Substitutions in a nanobody against a Nocardia recombinase domain

The target is a resolvase/invertase-type recombinase catalytic domain-containing protein from Nocardia.

Target sequence: MAALRPLMFGYLCDHLVDDPGHWEALIAETAAAEGFDLGEIFHERRLDNGLVPPQFLALIDALRRADAHVVAIPAGHLSGHAVPEMCLVDRLMDGAGTRIHEVRERSLAG

Starting nanobody, numbered sequentially along the chain: QVQLQESGGGLVQAGGSLRLSCVASGRSISRDSMVWFRQAPGKERKFVAAIGRHRTEYAESVKGRFTISRDNAKNTVHLQMNSLKPEDTAVYYCHSFDNPELLEYWGKGTQVTVSS

Here is the predicted structure of the unmutated complex.
């Protein structure tokens, strides 16, 4: 049997995409391709909740509790929040020791 | 125990300047992402400026007029506000984005009032 695989979490802003389910599938494919088991995907559903994204905080807690160090995030989903992207990236990389795997939709037409 | 205290606000005429300070105690903030927000009466808190380990960022409405800086010797972050406009009137809050205890902490802030 294969050894236990590390966990990868996901972070997805539902309001930035037409089909959150499609992006969940892409995140799951990314985890599998990279040799990870998929943990929870955190869905940020609103950006007007003020200063700190609440599902981002939940992600940080989950990463810490699970001792996980990789999160898959669709391109652009750390931008546009009340705080600038640099604050969120710094919190993940420096504060939680987490690597960000950026997920992009593959173009079929090229 | 980690605490942040804002100061330096006041009443100033349009075109004037103010320098806000955010002093931390209980731990070093020299490597933290520090953020200034402001809240006008009846409005949501809005981002003003941030300083991280390697770069700074500003809200478009203050770019070129405000400068965020860090004084590690005093465990302090400053916001230099030049060319102030009446729309800059607000309570200004300092926040440490990298400290979970401080992410939910909102002090009294410091009032900035810009008269015409």
């Amino acid at each position: 049997m294969a050894a236990l695989r590390p966990l990868m979490f996901g972070y997805l802003c539902d309001h930035l995409v037409d089909d959150p389910g499609h992006w969940e599938a892409l995140i799951a494919e990314t985890a599998a391709a990279e040799g990870f088991d998929l943990g929870e995907i955190f869905h940020e559903r609103r950006l007007d909740n003020g200063l700190v994204p609440p599902q981002f905080l939940a992600l940080i807690d989950a990463l810490r509790r699970a001792d996980a160090h990789v999160v898959a995030i669709p391109a652009g989903h750390l931008s546009g929040h009340a705080v600038p992207e640099m604050c969120l990236v710094d919190r993940l990389m420096d504060g939680a020791g987490t690597r960000i795997h950026e997920v992009r939709e593959r173009s079929l037409a090229g | 125990q980690v605490q942040l205290q804002e100061s330096g606000g006041g009443l100033v005429q349009a075109g004037g300047s103010l320098r806000l300070s955010c002093v931390a105690s209980g731990r070093s903030i020299s490597r933290d992402s520090m953020v200034w927000f402001r809240q006008a009466p009846g409005k949501e808190r809005k981002f003003v400026a941030a300083i991280g380990r390697h770069r700074t960022e500003y809200a478009e409405s203050v770019k070129g007029r405000f400068t965020i800086s860090r004084d590690n010797a005093k465990n302090t972050v400053h916001l230099q506000m030049n060319s102030l406009k009446p729309e800059d009137t607000a309570v200004y809050y300092c926040h440490s984005f990298d400290n979970p205890e401080l992410l939910e902490y909102w002090g009294k802030g410091t009032q900035v009032t810009v008269s015409s």

All structures and binding effects described here are computed, and none has been measured.

The first variant combines R53S, H54S and E57D in CDR2, and it ranks lower than the starting design. Before the change, the binder's Arg53 forms a salt bridge with target Asp94, Glu57 lies against target Pro84 and Met86, and His54 has no stable contact. The variant cannot be placed reliably on the target, perhaps because the shorter side chains give up these contacts without replacing them.

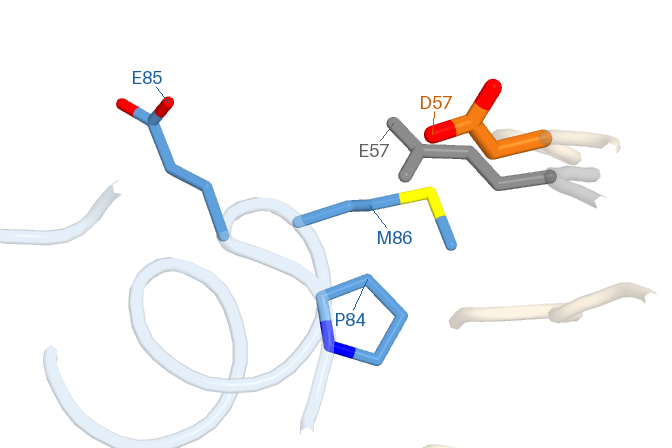
E57D is shown near Pro84, Glu85 and Met86, with the old side chain gray, the new one orange and target residues blue. Here and below, any dashes link polar atoms that lie close in one sampled model; the text goes by what most predictions agree on, which may be fewer bonds.

Pairing H54S with P100V in CDR3 makes predicted binding stronger. Position 54 still has no stable contact, but where Pro100 only grazed target Arg91, Val100 makes a backbone hydrogen bond to target Arg64. The binder shifts: Asn99 also bonds to Arg64 and meets target Asp94, Leu102 reaches target Ile60, and contacts with target Val83 and Cys87 are lost. Removing proline's ring plausibly lets the loop settle against this helix. This variant becomes the working design.

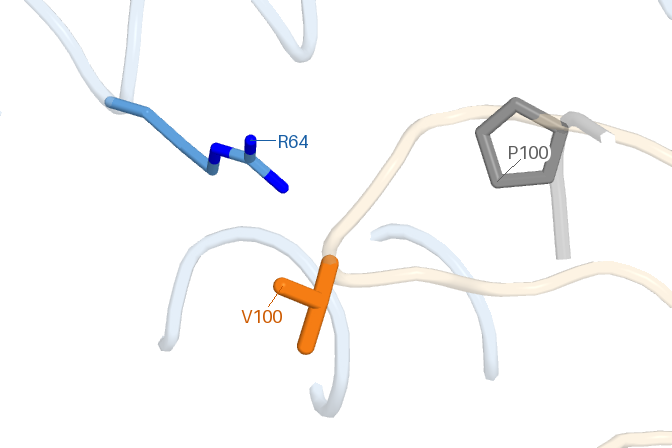
P100V is shown near target Arg64, with the old binder laid onto the new pose.

R53G with T56I is computed to be unfavorable. Gly53 only brushes target Asp94, and Ile56 loses threonine's faint contact with target Met86. The missing salt bridge is the likelier cost, since glycine offers the carboxylate no side chain to pair with.

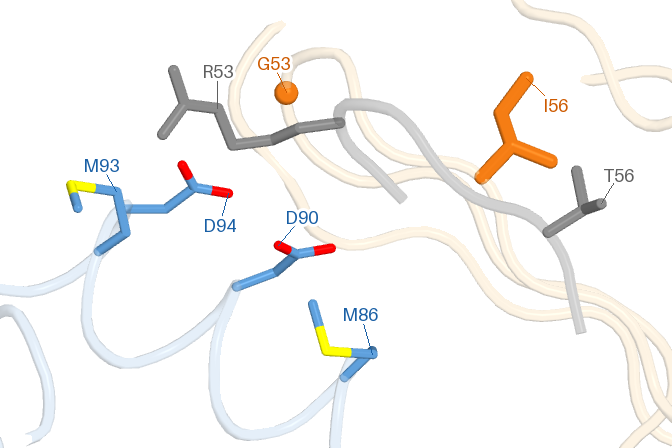
R53G and T56I are shown with target Met86, Asp90, Met93 and Asp94.

A variant carrying R31K, G52R and E57Y ranks far lower, and its position on the target is uncertain. In the working design, Arg31 in CDR1 skims target Asp94, Gly52 sits near target Met86 and Asp90, and Glu57 rests on target Pro84 and Met86. Larger residues at 52 and 57 may crowd this surface.

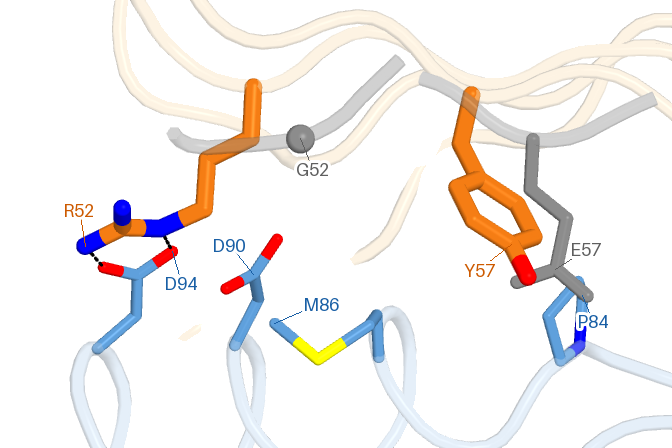
E57Y and G52R are shown with target Pro84, Met86, Asp90 and Asp94.

With G52Y and F97D, predicted binding is much weaker, and no dependable complex emerges. Phe97 in CDR3 normally lies against target Val52, Leu57 and Arg91, so aspartate would put a charge beside nonpolar side chains. Tyrosine also adds bulk at 52, and either change could be responsible.

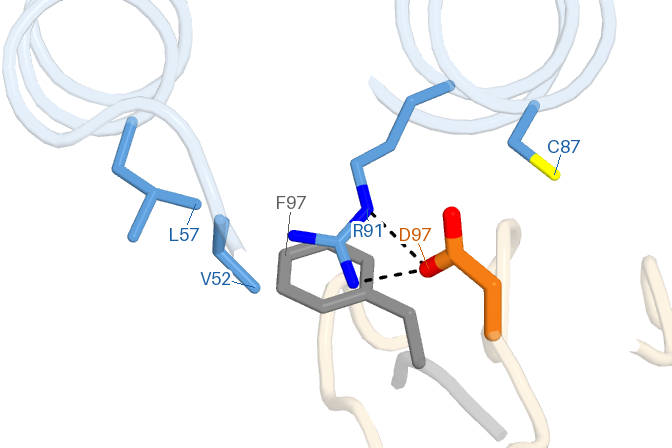
F97D is shown with target Val52, Leu57, Cys87 and Arg91.

R55K together with V100P is computed to be strongly unfavorable, leaving the binding mode unresolved. Arg55 had rested on target Met86, and lysine keeps its charge. Restoring proline at 100 is the more obvious suspect, as it may constrain the backbone that bonds to target Arg64.

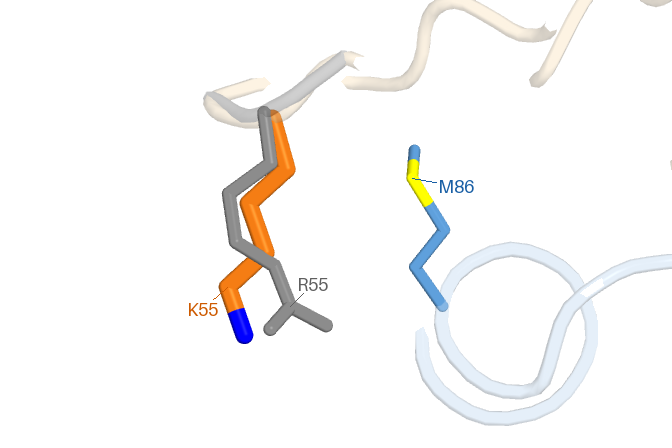
R55K is shown near target Met86, with the variant laid onto the earlier design's pose.

The combination of S33P and F97H ranks far lower and gives no trustworthy placement. Ser33 in CDR1 had touched target Cys87, and proline could distort the loop there. Histidine keeps a ring at 97, but a smaller, more polar one that may suit target Val52 and Leu57 poorly.

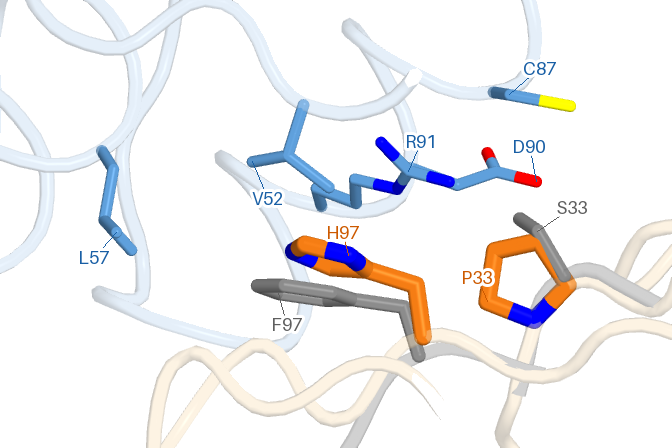
F97H and S33P are shown near target Val52, Leu57, Cys87, Asp90 and Arg91, with the variant laid onto the earlier design's pose.

A50Y with R53E leaves predicted binding about the same. Ala50 in CDR2 touches target Pro84, whereas Tyr50 reaches target Cys87 and hydrogen-bonds to target Asp90. Glu53, however, replaces the salt bridge with a like charge beside target Asp94. The binder's Arg55 also gains contact with Asp90, while Glu57 leaves Pro84. Gains and losses may cancel, and the working design is unchanged.

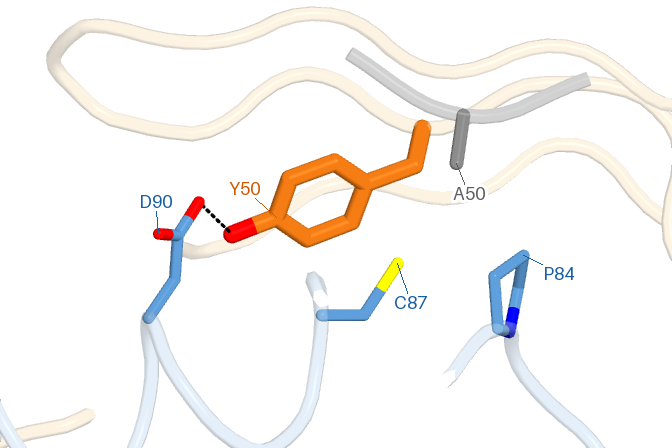
A50Y is shown with target Pro84, Cys87 and Asp90.

Predicted binding is much weaker with E57P and L102F, and the model cannot settle on an arrangement. Proline may disturb the stretch that meets target Pro84 and Met86, while phenylalanine may be too large where Leu102 in CDR3 fits against target Ile60.

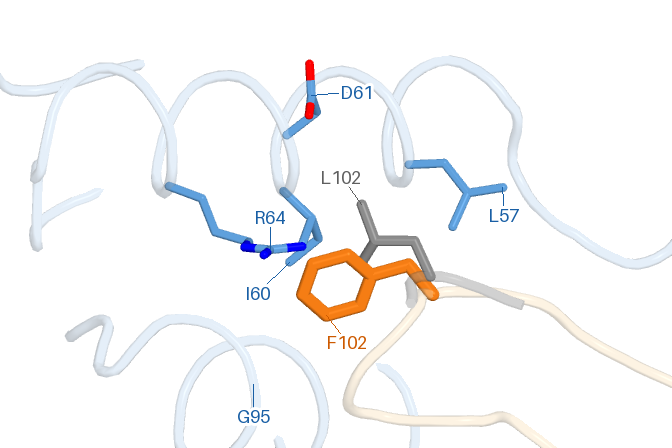
L102F is shown with target Leu57, Ile60, Asp61, Arg64 and Gly95.

R31T and N99D together rank far lower, with no reliable docking. Arg31 had only a marginal contact, but Asn99 bonds through the backbone to target Arg64 and lies against target Arg91, Asp94 and Gly95. Aspartate has nearly the same shape, so repulsion from Asp94 is a reasonable inference.

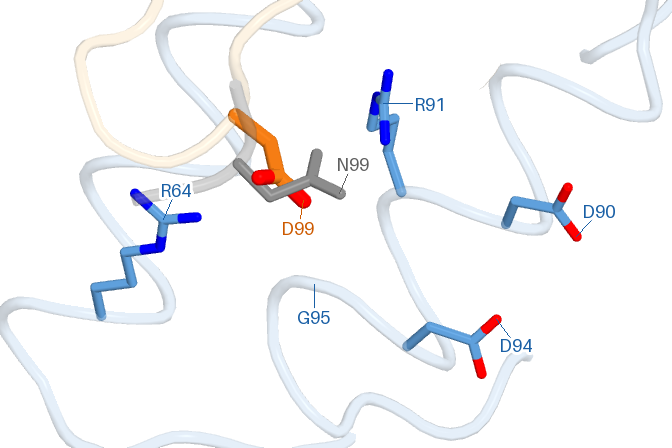
N99D is shown with target Arg64, Asp90, Arg91, Asp94 and Gly95.

The variant with R53G and F97Y is computed to be unfavorable. Gly53 gives up the salt bridge and merely grazes target Asp90. Tyr97 keeps target Val52 and Arg91 but loses Leu57, and the binder's Leu102 comes away from target Ile60. Both loops lose contacts, so the added hydroxyl cannot be blamed alone.

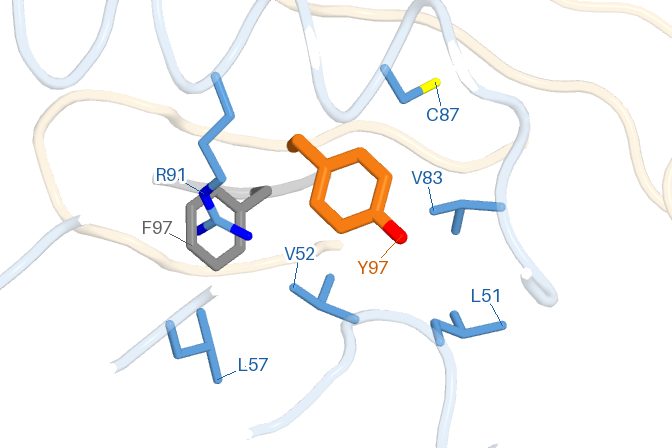
F97Y is shown with target Leu51, Val52, Leu57, Val83, Cys87 and Arg91.

Introducing E57Y, F97Y and V100Y makes predicted binding much weaker and the placement doubtful. The replaced residues all touch the target, at Pro84 and Met86, around Val52, and at Arg64 respectively. The tyrosines may collectively be too bulky to fit.

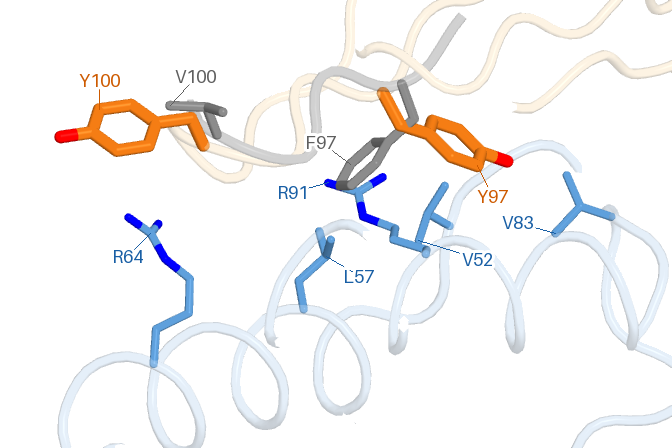
F97Y and V100Y are shown with target Val52, Leu57, Arg64, Val83 and Arg91.

I51V with L102V ranks lower. Position 51 in CDR2 keeps its light touch on target Met86, while Val102 contacts target Leu57 in place of Ile60. The framework's Phe37 regains target Val83, but this apparently does not compensate. Leucine's extra reach may matter at 102.

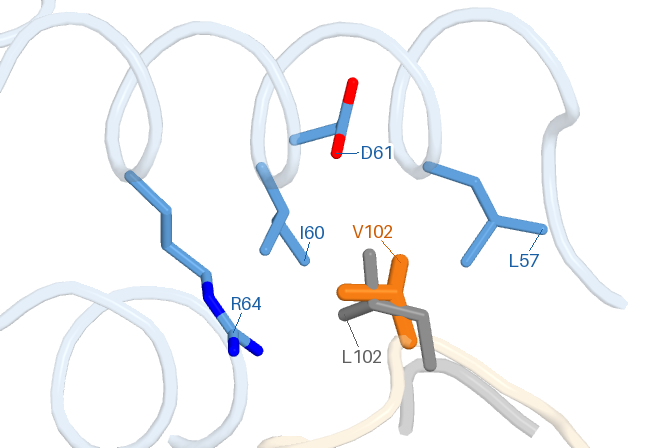
L102V is shown with target Leu57, Ile60, Asp61 and Arg64.

R53S, R55G and E57D together are computed to be favorable. Ser53 trades the salt bridge for hydrogen bonds to target Asp90 and Asp94, including a backbone bond to Asp90, and Ser54 now bonds to Asp90 too. Gly55 nearly leaves target Met86, and Asp57 keeps target Pro84. Small hydroxyl side chains seem to let CDR2 close around the carboxylates. The same residues at 53, 54 and 57 appeared in the first variant, so their value probably depends on Gly55, Val100 or both. This becomes the working design.

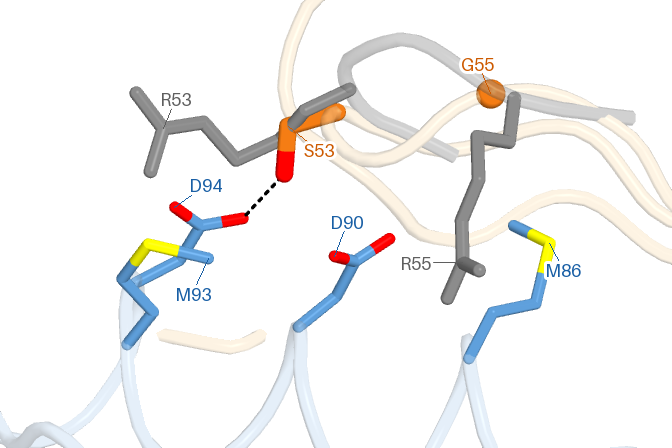
R53S and R55G are shown with target Met86, Asp90, Met93 and Asp94.

With S53G, F97Y and N99L, the design ranks far lower and cannot be positioned with confidence. Glycine removes the hydroxyl that bonds to the target's aspartates, tyrosine alters the ring against target Val52 and Arg91, and leucine puts a nonpolar group beside target Arg91 and Asp94. Any of these could contribute.

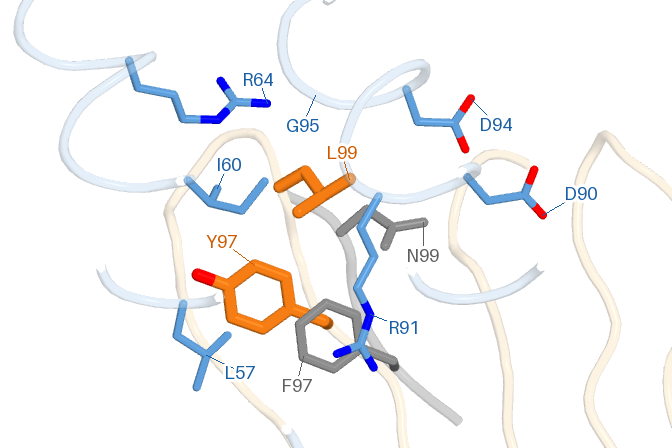
N99L and F97Y are shown with target Leu57, Ile60, Arg64, Asp90, Arg91, Asp94 and Gly95.

F97W with N99L is computed to be strongly unfavorable, again without a well-defined complex. Ser53 is intact here, so the CDR3 changes are enough to cause a large drop. Tryptophan may overfill the space by target Val52 and Arg91, or leucine may suit the charged surroundings of Asn99 poorly.

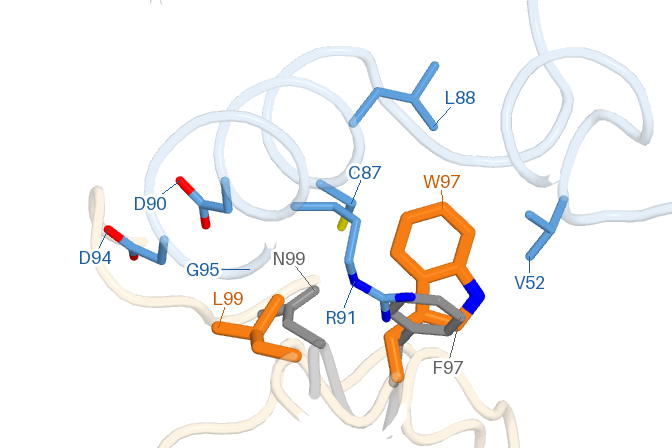
F97W and N99L are shown with target Val52, Cys87, Leu88, Asp90, Arg91, Asp94 and Gly95.

For T56I with E101G, predicted binding is stronger. Ile56 skims target Met86 just as threonine did, and Gly101 in CDR3 brushes target Arg64 where glutamate had no stable contact. These faint contacts do not explain the gain, although glycine might ease the loop's turn. Both substitutions enter the working design.

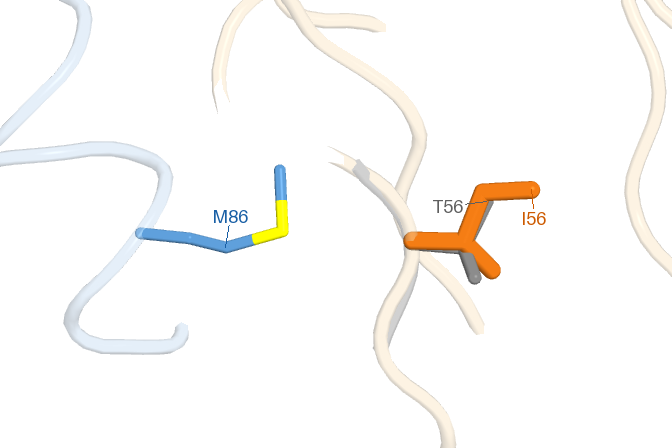
T56I is shown near target Met86.

F97L combined with V100I ranks lower. Ile100 preserves the backbone hydrogen bond to target Arg64, but Leu97 touches target Cys87 in place of Val52 and Arg91. This suggests that a flat ring spans the site better than a branched side chain does.

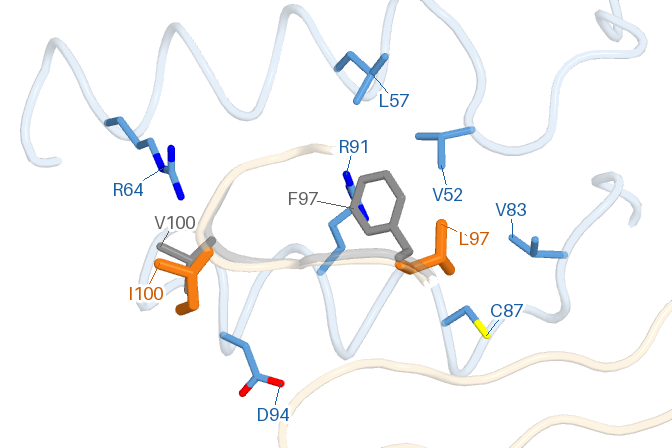
F97L and V100I are shown with target Val52, Leu57, Arg64, Val83, Cys87, Arg91 and Asp94.

The best design overall carries R53S, H54S, R55G, T56I, E57D, P100V and E101G. It ranks far higher than the start, and its predicted interface is moderately confident.

Final sequence: QVQLQESGGGLVQAGGSLRLSCVASGRSISRDSMVWFRQAPGKERKFVAAIGSSGIDYAESVKGRFTISRDNAKNTVHLQMNSLKPEDTAVYYCHSFDNVGLLEYWGKGTQVTVSS

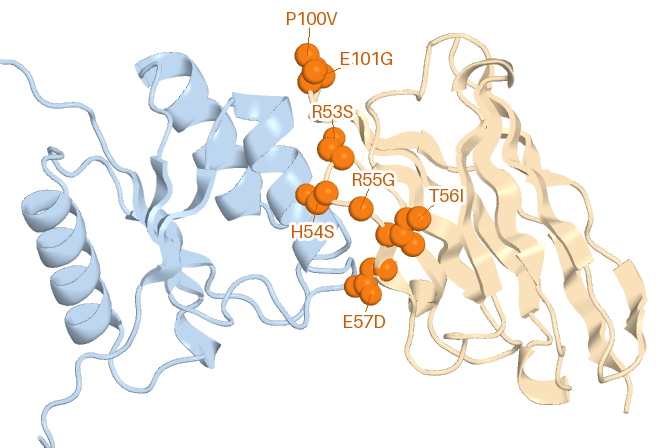
The whole final complex is shown with the target pale blue, the binder pale orange and the side chains that differ from the start as orange spheres.

Against this target, the predictions favor a compact, polar CDR2. Serines at binder positions 53 and 54 hydrogen-bond to target Asp90, with Ser53 also reaching Asp94, in a loop that has glycine at 55. Asp57 lies against target Pro84 and Met86.

In CDR3, they favor phenylalanine at 97 against target Val52 and Arg91, and neutral, polar asparagine at 99 beside Arg91 and Asp94. Valine at 100 supplies a backbone bond to target Arg64, and leucine at 102 meets target Leu57, Ile60 and Arg64. Nonpolar contacts complete the interface, with the binder's Phe37, His95 and Trp106 on target Leu51, and its Phe47 and Ala50 on target Pro84.

The predictions argue against replacing Phe97 or Asn99, and against bulk at 52 or 57, glycine at 53, proline at 100, a size change at 102, or an uncompensated negative charge beside target Asp94. Because every variant changes several residues, these preferences are inferences from combinations.